# Binding the strand edges of a Trinickia soli blue copper protein

An exposed β-strand edge poses a mixed chemical problem. Its backbone offers hydrogen bonds with strict geometry, while its side chains place hydrophobic groups right beside charges that are costly to take out of water. Here a 69-residue minibinder meets two such edges on a blue (type 1) copper domain-containing protein from Trinickia soli.

Target: MLAAPLGAAASEPAKVVVKLVDGGNGHMSLVISPKQIPPGPVEFTIENQSGTIKHEFLFARWQKPDGALPYDEKTQQVQEDAVKGLEGVEDLRPHESVTAQFTLSKGRYVVFCNEPGHYRSGMHADFIVGSAR

Starting binder: MERRRRSRVKLDEIPLEKFEEALARAVAAGASEGEELEIYIPISPNATVIFTFPNREAFERYIARLRRQ

Co-folded model of the target and the binder:
Amino acid sequence: MLAAPLGAAASEPAKVVVKLVDGGNGHMSLVISPKQIPPGPVEFTIENQSGTIKHEFLFARWQKPDGALPYDEKTQQVQEDAVKGLEGVEDLRPHESVTAQFTLSKGRYVVFCNEPGHYRSGMHADFIVGSAR
Amino acid sequence: MERRRRSRVKLDEIPLEKFEEALARAVAAGASEGEELEIYIPISPNATVIFTFPNREAFERYIARLRRQ
């Protein structure tokens, strides 16, 4: 009788922690760790560390160097209709944490919050799925 | 509300039906009222949100809070 190897089970999702952080004086940051994962399933644990401000965690493939997203000066937001394939989790209240699983293909990603003003205040980062380039 | 790429999850807009279905799946898998509860809510083919509660009472408090918001 042949025993089927249990090693054929699906690999565990890559575990990524995202911290949405208010820095005071209008500065904000998105800290993501690790900054690079293999292609496939990912589990983001997203922590809004603000005591007062709602945040969100959006991501999309974006291959341009320096990561500048199209931006609307009047709304103070990234122009979401110009960024294809946006995914993520919205409406994280102060101190809220949630875990979300996605499956990501290889590529360079931008990750950010698009509450008005937050992207320009620094709440964004680069994230890589696959080999670094 | 527009379907935003099907993989954008607005936590405040997850339908109660999704939470009820997820609880039912957890109970069918053996979850009891007093043990830790992982609630998996599929949002799209590419996205699942996972909520962890220390027990079913905590789950019910969370749902009640969402309804008040």
């Amino acid at each position: 009788m042949l025993a089927a190897p249990l090693g054929a089970a699906a690999s565990e999702p890559a575990k990524v922690v995202v911290k949405l952080v208010d820095g005071g004086n209008g500065h904000m940051s998105l800290v993501i760790s690790p900054k690079q994962i293999p292609p496939g399933p990912v589990e983001f644990t997203i922590e809004n560390q603000s005591g007062t401000i709602k945040h969100e965690f959006l991501f999309a493939r974006w291959q341009k160097p320096d990561g500048a997203l199209p931006y609307d000066e009047k709304t103070q937001q990234v122009q979401e209709d110009a960024v294809k394939g946006l995914e993520g989790v919205e409406d994280l209240r102060p101190h809220e944490s949630v875990t979300a699983q996605f499956t990501l293909s290889k590529g360079r990603y931008v990750v950010f919050c698009n509450e008005p003003g937050h992207y320009r205040s620094g709440m964004h980062a680069d994230f890589i799925v696959g080999s670094a380039r | 509300m527009e379907r935003r790429r099907r993989s954008r999850v607005k936590l405040d807009e997850i339908p109660l039906e999704k939470f009820e279905e997820a609880l039912a799946r957890a109970v069918a898998a053996g979850a009891s009222e007093g043990e830790e509860l992982e609630i998996y809510i599929p949002i799209s083919p590419n996205a699942t949100v996972i909520f962890t509660f220390p027990n079913r009472e905590a789950f019910e408090r969370y749902i009640a809070r969402l309804r008040r918001q």

All structures and outcomes here are computed, so each verdict reflects a modelled interface and not an experiment.

At the start, binder strand 1 and its flanking loops pair with the backbone of target G88 and E90, while binder strand 3 pairs with target T99 and Q101. Mutations are always in the binder. Each mutant is built on and compared with the running best, initially the starting design.

## Strand 1 and the neighbouring strand 3

R8->E + I50->V is predicted to destabilize the complex severely. Binder R8 normally forms salt bridges with target E80 and E90 and rests against L58, L86 and E87, while binder I50 lies on target T99 and Q101. The mutant cannot be placed reliably. Putting a carboxylate between two others is the likelier cause, although the shorter side chain at position 50 may contribute.

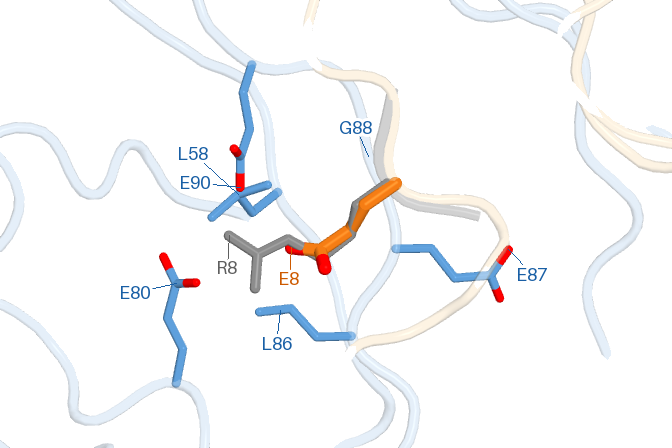
R8->E beside target L58, E80, E87 and E90, with the old side chain gray, the new one orange and target residues blue. Each close-up shows one of several predicted models, with close polar atoms joined by dashes; a bond that most other predictions lack is treated as absent in the text.

With L11->A, predicted affinity falls. The leucine nestles among target V89, D91, L92 and V98 and makes a backbone hydrogen bond to E90, whereas alanine only grazes V98. Binder F51 also loses its contact with target V98, and binder S7 its hydrogen bond to target E87. Added packing of binder R8 against target E90 apparently cannot make up for the emptied hydrophobic patch.

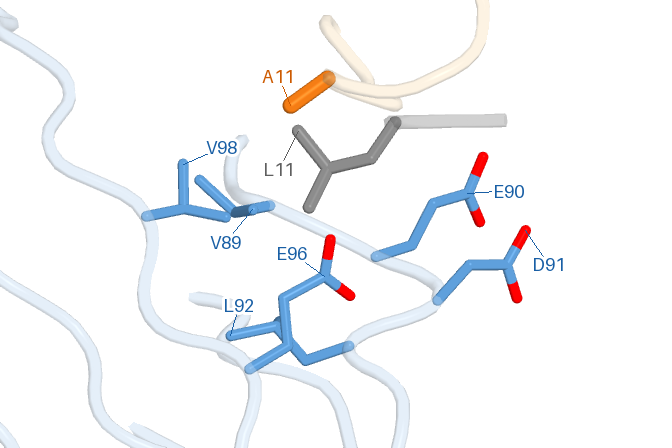
L11->A among target V89, D91, L92 and V98.

V9->I + K10->H leaves predicted affinity about level, so neither mutation is kept. Isoleucine preserves valine's backbone bonds to target G88 and E90 and its contact with V89. Histidine hydrogen-bonds to target E90, where lysine simply packs, while binder S7 loses its bond to target E87. Position 9 seems to accept a slightly larger β-branched residue.

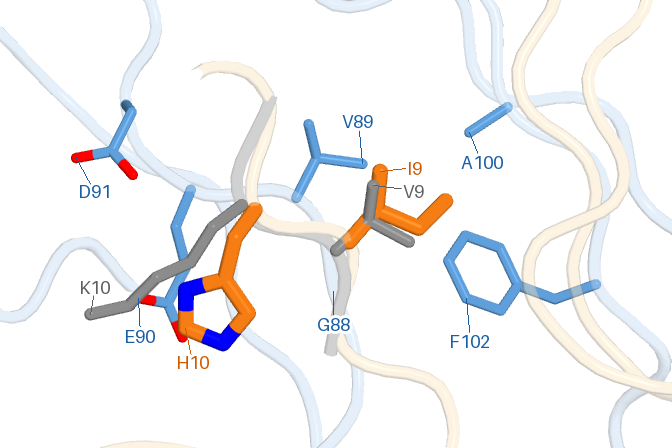
V9->I + K10->H along target G88, V89, E90 and D91.

The modelled interface deteriorates sharply with V49->A. Valine only brushes target V98, T99 and A100, yet the alanine mutant has no dependable binding mode. Such light contacts do not explain so large a loss; perhaps valine's preference for β structure helps hold strand 3 in shape.

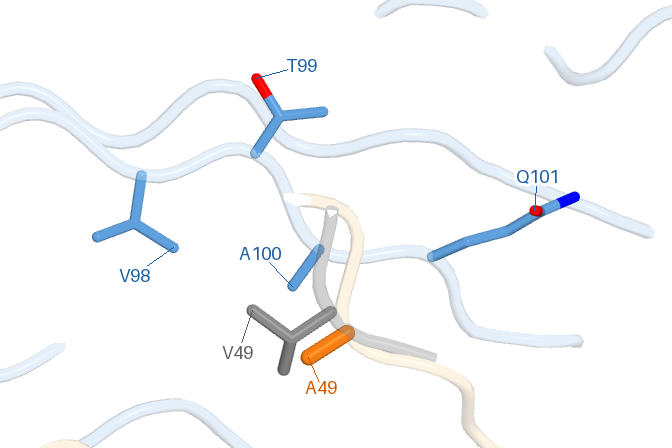
V49->A opposite target V98, T99, A100 and Q101.

V9->A + F51->M underperforms in silico. Alanine retains the backbone bonds to target G88 and E90 and still touches V89, but methionine fails to keep phenylalanine's contact with target V98. The lost ring is the visible difference, though either mutation could reduce hydrophobic burial.

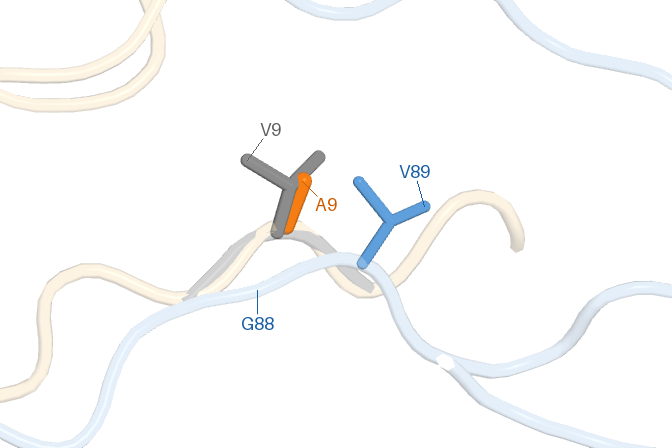
V9->A beside target G88 and V89.

L11->N sends predicted affinity steeply down. Where leucine sits against target V89, L92 and V98, asparagine yields no trustworthy pose. The two are similar in size, which suggests that this patch needs nonpolar character as well as bulk: an amide would give up water with few partners to replace it.

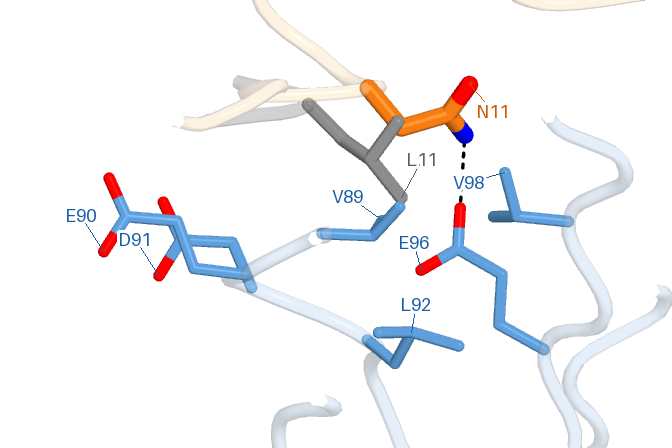
L11->N near target V89, D91, L92 and V98.

## Strand 3 and the helices

T52->H outperforms the starting design in silico and becomes the running best. Neither threonine nor histidine makes a lasting contact with the target, so the contacts do not explain the gain. H52 is carried forward.

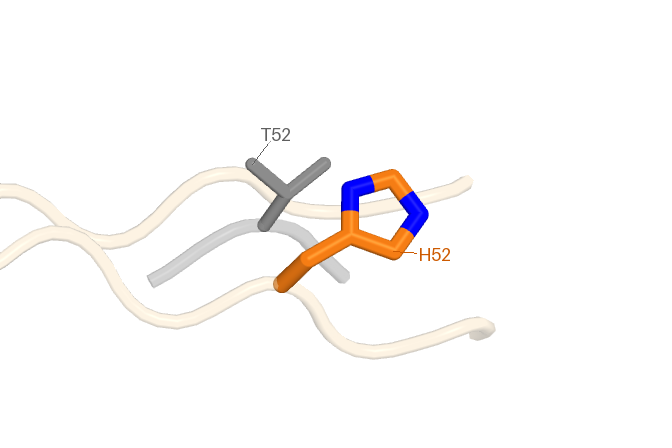
T52->H, with no target residue near enough to show.

Adding A47->S + R65->K is predicted to destabilize the complex greatly. Serine still touches target F102, as alanine does, but brings a hydroxyl to a hydrophobic ring. On binder helix 2, R65 lies against target R93 in the running best, and lysine loses that contact. Arginines can stack their flat guanidinium groups despite their like charges, so either mutation could be responsible.

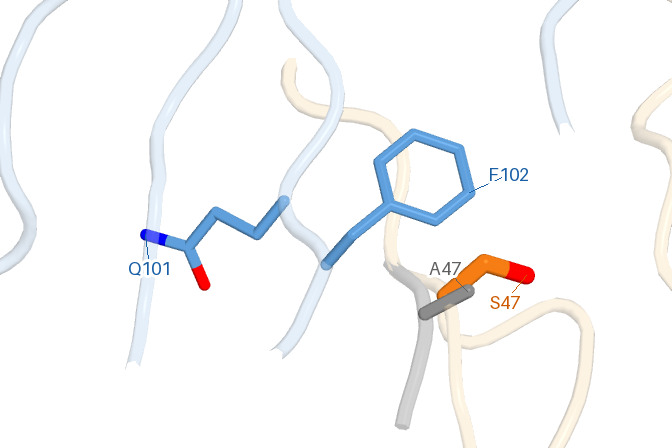
A47->S next to target Q101 and F102.

F51->P underperforms by a wide margin in silico. The ring that touches target V98 is gone, and no reliable complex emerges. Proline also lacks a backbone NH and restricts the chain, so it probably distorts strand 3 right beside the bond between binder I50 and target T99.

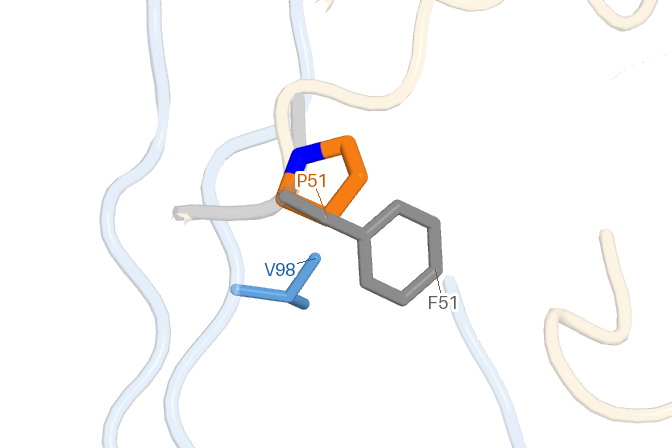
F51->P laid onto the earlier design's pose, beside target V98.

Predicted affinity hardly moves with K18->R, and the mutation is dropped. This helix 1 position has no persistent target contact with either residue, and its charge is conserved.

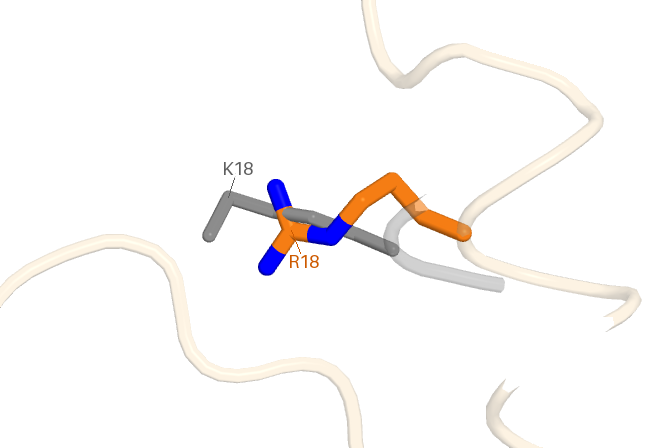
K18->R, with no target residue within drawing range.

## The loops flanking strand 1

S7->G performs about like the running best in silico and is not adopted. Serine hydrogen-bonds to target E87 and touches both E87 and F102; glycine keeps only the backbone bond to target G88. The serine side chain thus appears dispensable.

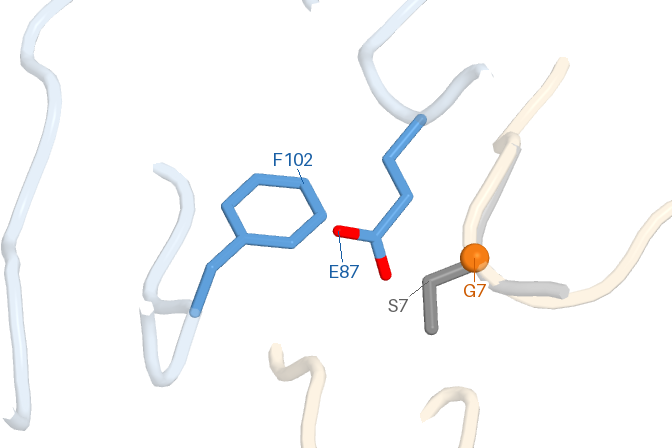
S7->G near target E87 and F102.

With S7->Y, the modelled interface deteriorates. The bond to target G88 survives and a backbone hydrogen bond links the residue to E87, but serine's packing against E87 and F102 disappears. Since glycine gives up that packing without penalty, the likelier problem is accommodating a bulky ring in this loop.

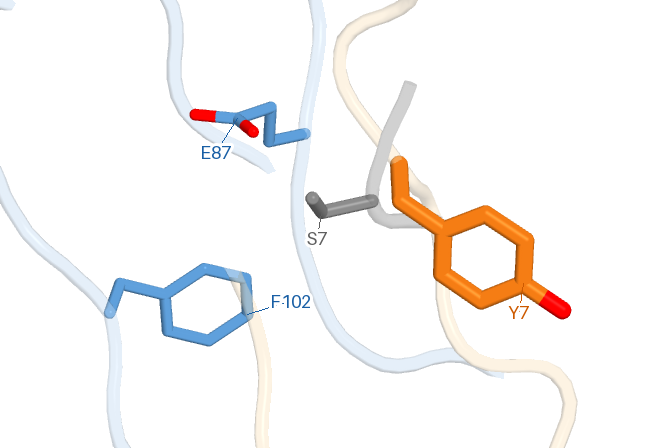
S7->Y near target E87 and F102.

D12->Q makes little difference to predicted affinity, so D12 stays. Aspartate forms a salt bridge with target R93 but sits against the like charge of target D91. Glutamine touches both and hydrogen-bonds to R93, while binder V9 and L11 lose contact with target V89 and D91, respectively. Relief of repulsion may roughly offset these losses and the missing salt bridge.

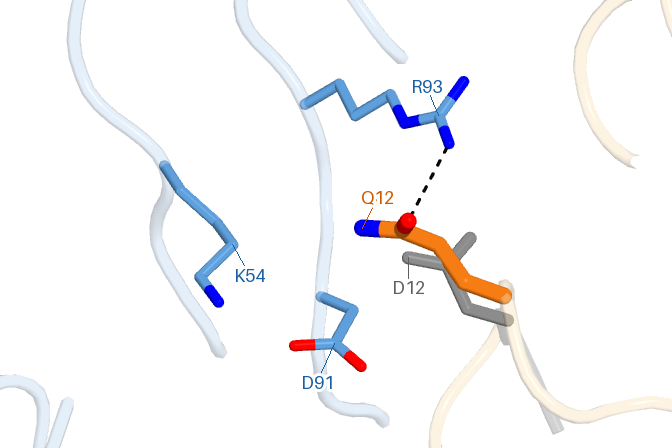
D12->Q with target K54, D91 and R93.

## Side chains around target V89 and T99 to F102

Predicted affinity falls with V9->F. Phenylalanine keeps the backbone bonds to target G88 and E90 and the contact with V89, while packing against target D91 passes from binder L11 to K10. That shift hints that the ring nudges the strand, though the contacts give no firm explanation.

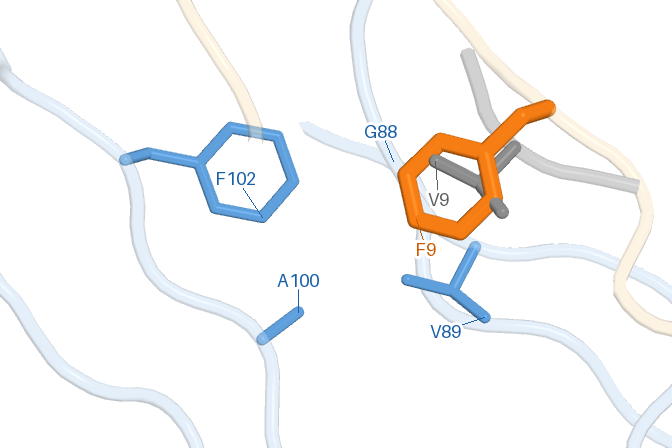
V9->F among target G88, V89, A100 and F102.

V9->K + R65->N is predicted to destabilize the complex heavily. It replaces both the valine on target V89 and the arginine on target R93, and no convincing pose remains. Burying a charge beside the paired backbones is a plausible cause, but it cannot be separated from the loss of R65.

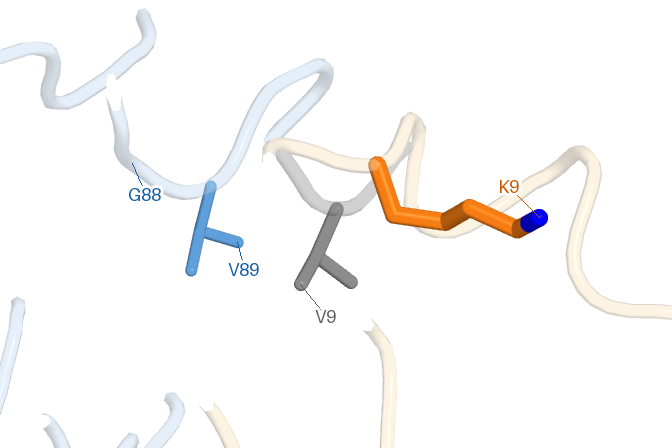
V9->K beside target G88 and V89.

I50->T underperforms in silico. Threonine holds the backbone bond and packing with target T99 but loses isoleucine's contact with Q101. Binder A47 also comes off target F102, although binder D12 gains a backbone hydrogen bond to target D91. Isoleucine and threonine are both β-branched, so the smaller nonpolar surface probably accounts for the decline.

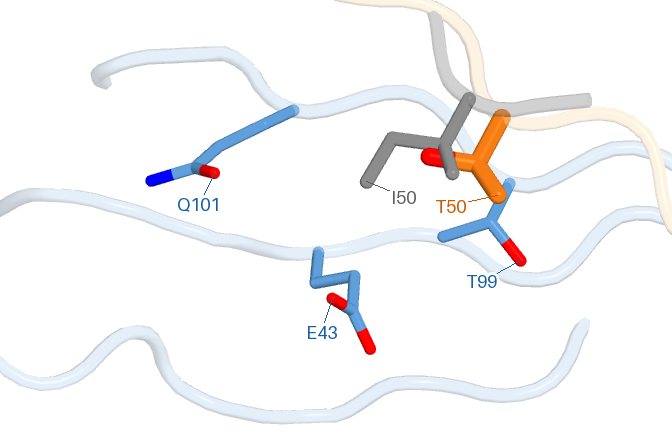
I50->T with target E43, T99 and Q101.

The modelled interface deteriorates drastically with V9->D + R65->K. The old residues touch target V89 and R93, respectively, while the mutant's placement is too uncertain to assign contacts. Aspartate is a poor strand former and would bring negative charge to a hydrophobic spot on an acidic strand. Again, the change at position 65 may share the blame.

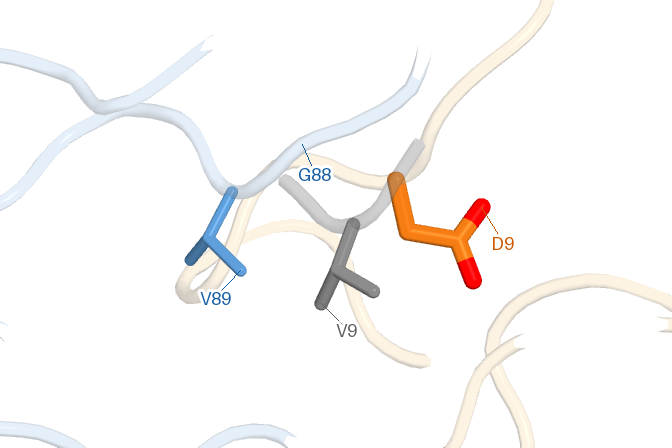
V9->D beside target G88 and V89.

With S7->G + A47->L, predicted affinity rises substantially, and both mutations enter the running best. Leucine reaches target A100 as well as F102, where alanine touches only F102, and glycine keeps just the backbone bond to target G88. Binder V49 now packs against target V98 and binder K10 against target D91, while binder R8 lets go of target L86 and E87. Because S7->G alone is neutral on the same background, leucine's fuller coverage of the hydrophobic surface probably drives the gain, though the more flexible loop may help it settle.

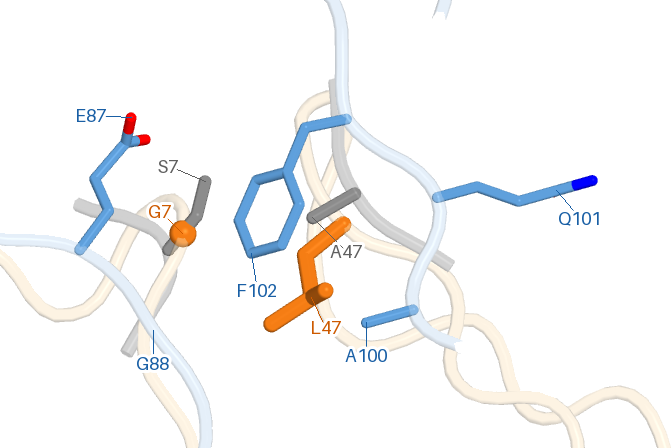
S7->G + A47->L with target E87, G88, A100, Q101 and F102.

## The whole interface

The best design carries S7->G + A47->L + T52->H. It far outperforms the start in silico, and its interface is predicted with confidence.

Final binder: MERRRRGRVKLDEIPLEKFEEALARAVAAGASEGEELEIYIPISPNLTVIFHFPNREAFERYIARLRRQ

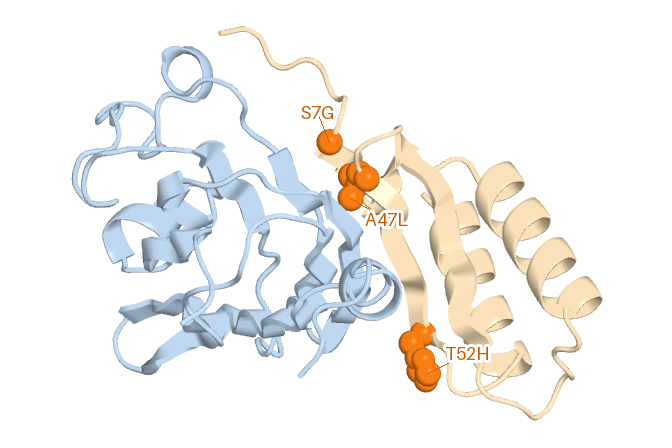
The final complex, with the target pale blue, the binder pale orange and side chains that differ from the start as orange spheres.

The predictions favor a binder that pairs with both strand edges: binder positions 7, 9 and 11 with target G88 and E90, and binder positions 48 and 50 with target Q101 and T99. Hydrophobic side chains support those bonds, with leucine at 11 against target V89, L92 and V98, valine or isoleucine at 9 against V89, and leucine at 47 over A100 and F102. Along strand 3, binder V49 and F51 cover target V98, and binder I50 spans target T99 and Q101.

Around this core, the favored design meets target E80 and E90 with binder R8, and E80 also with binder R3. Target R93 accepts aspartate or glutamine at binder position 12, and it also touches binder R65, whose contribution is never isolated. Binder position 7 does best small, and histidine is favored at 52 for no evident contact reason.

The predictions argue against shrinking binder L11 or V49, polar residues at 11 or 50, aromatic rings at 7 or 9, and proline at 51. On the less direct evidence of double mutants, they also disfavor an acid at 8, either charge at 9 and serine at 47.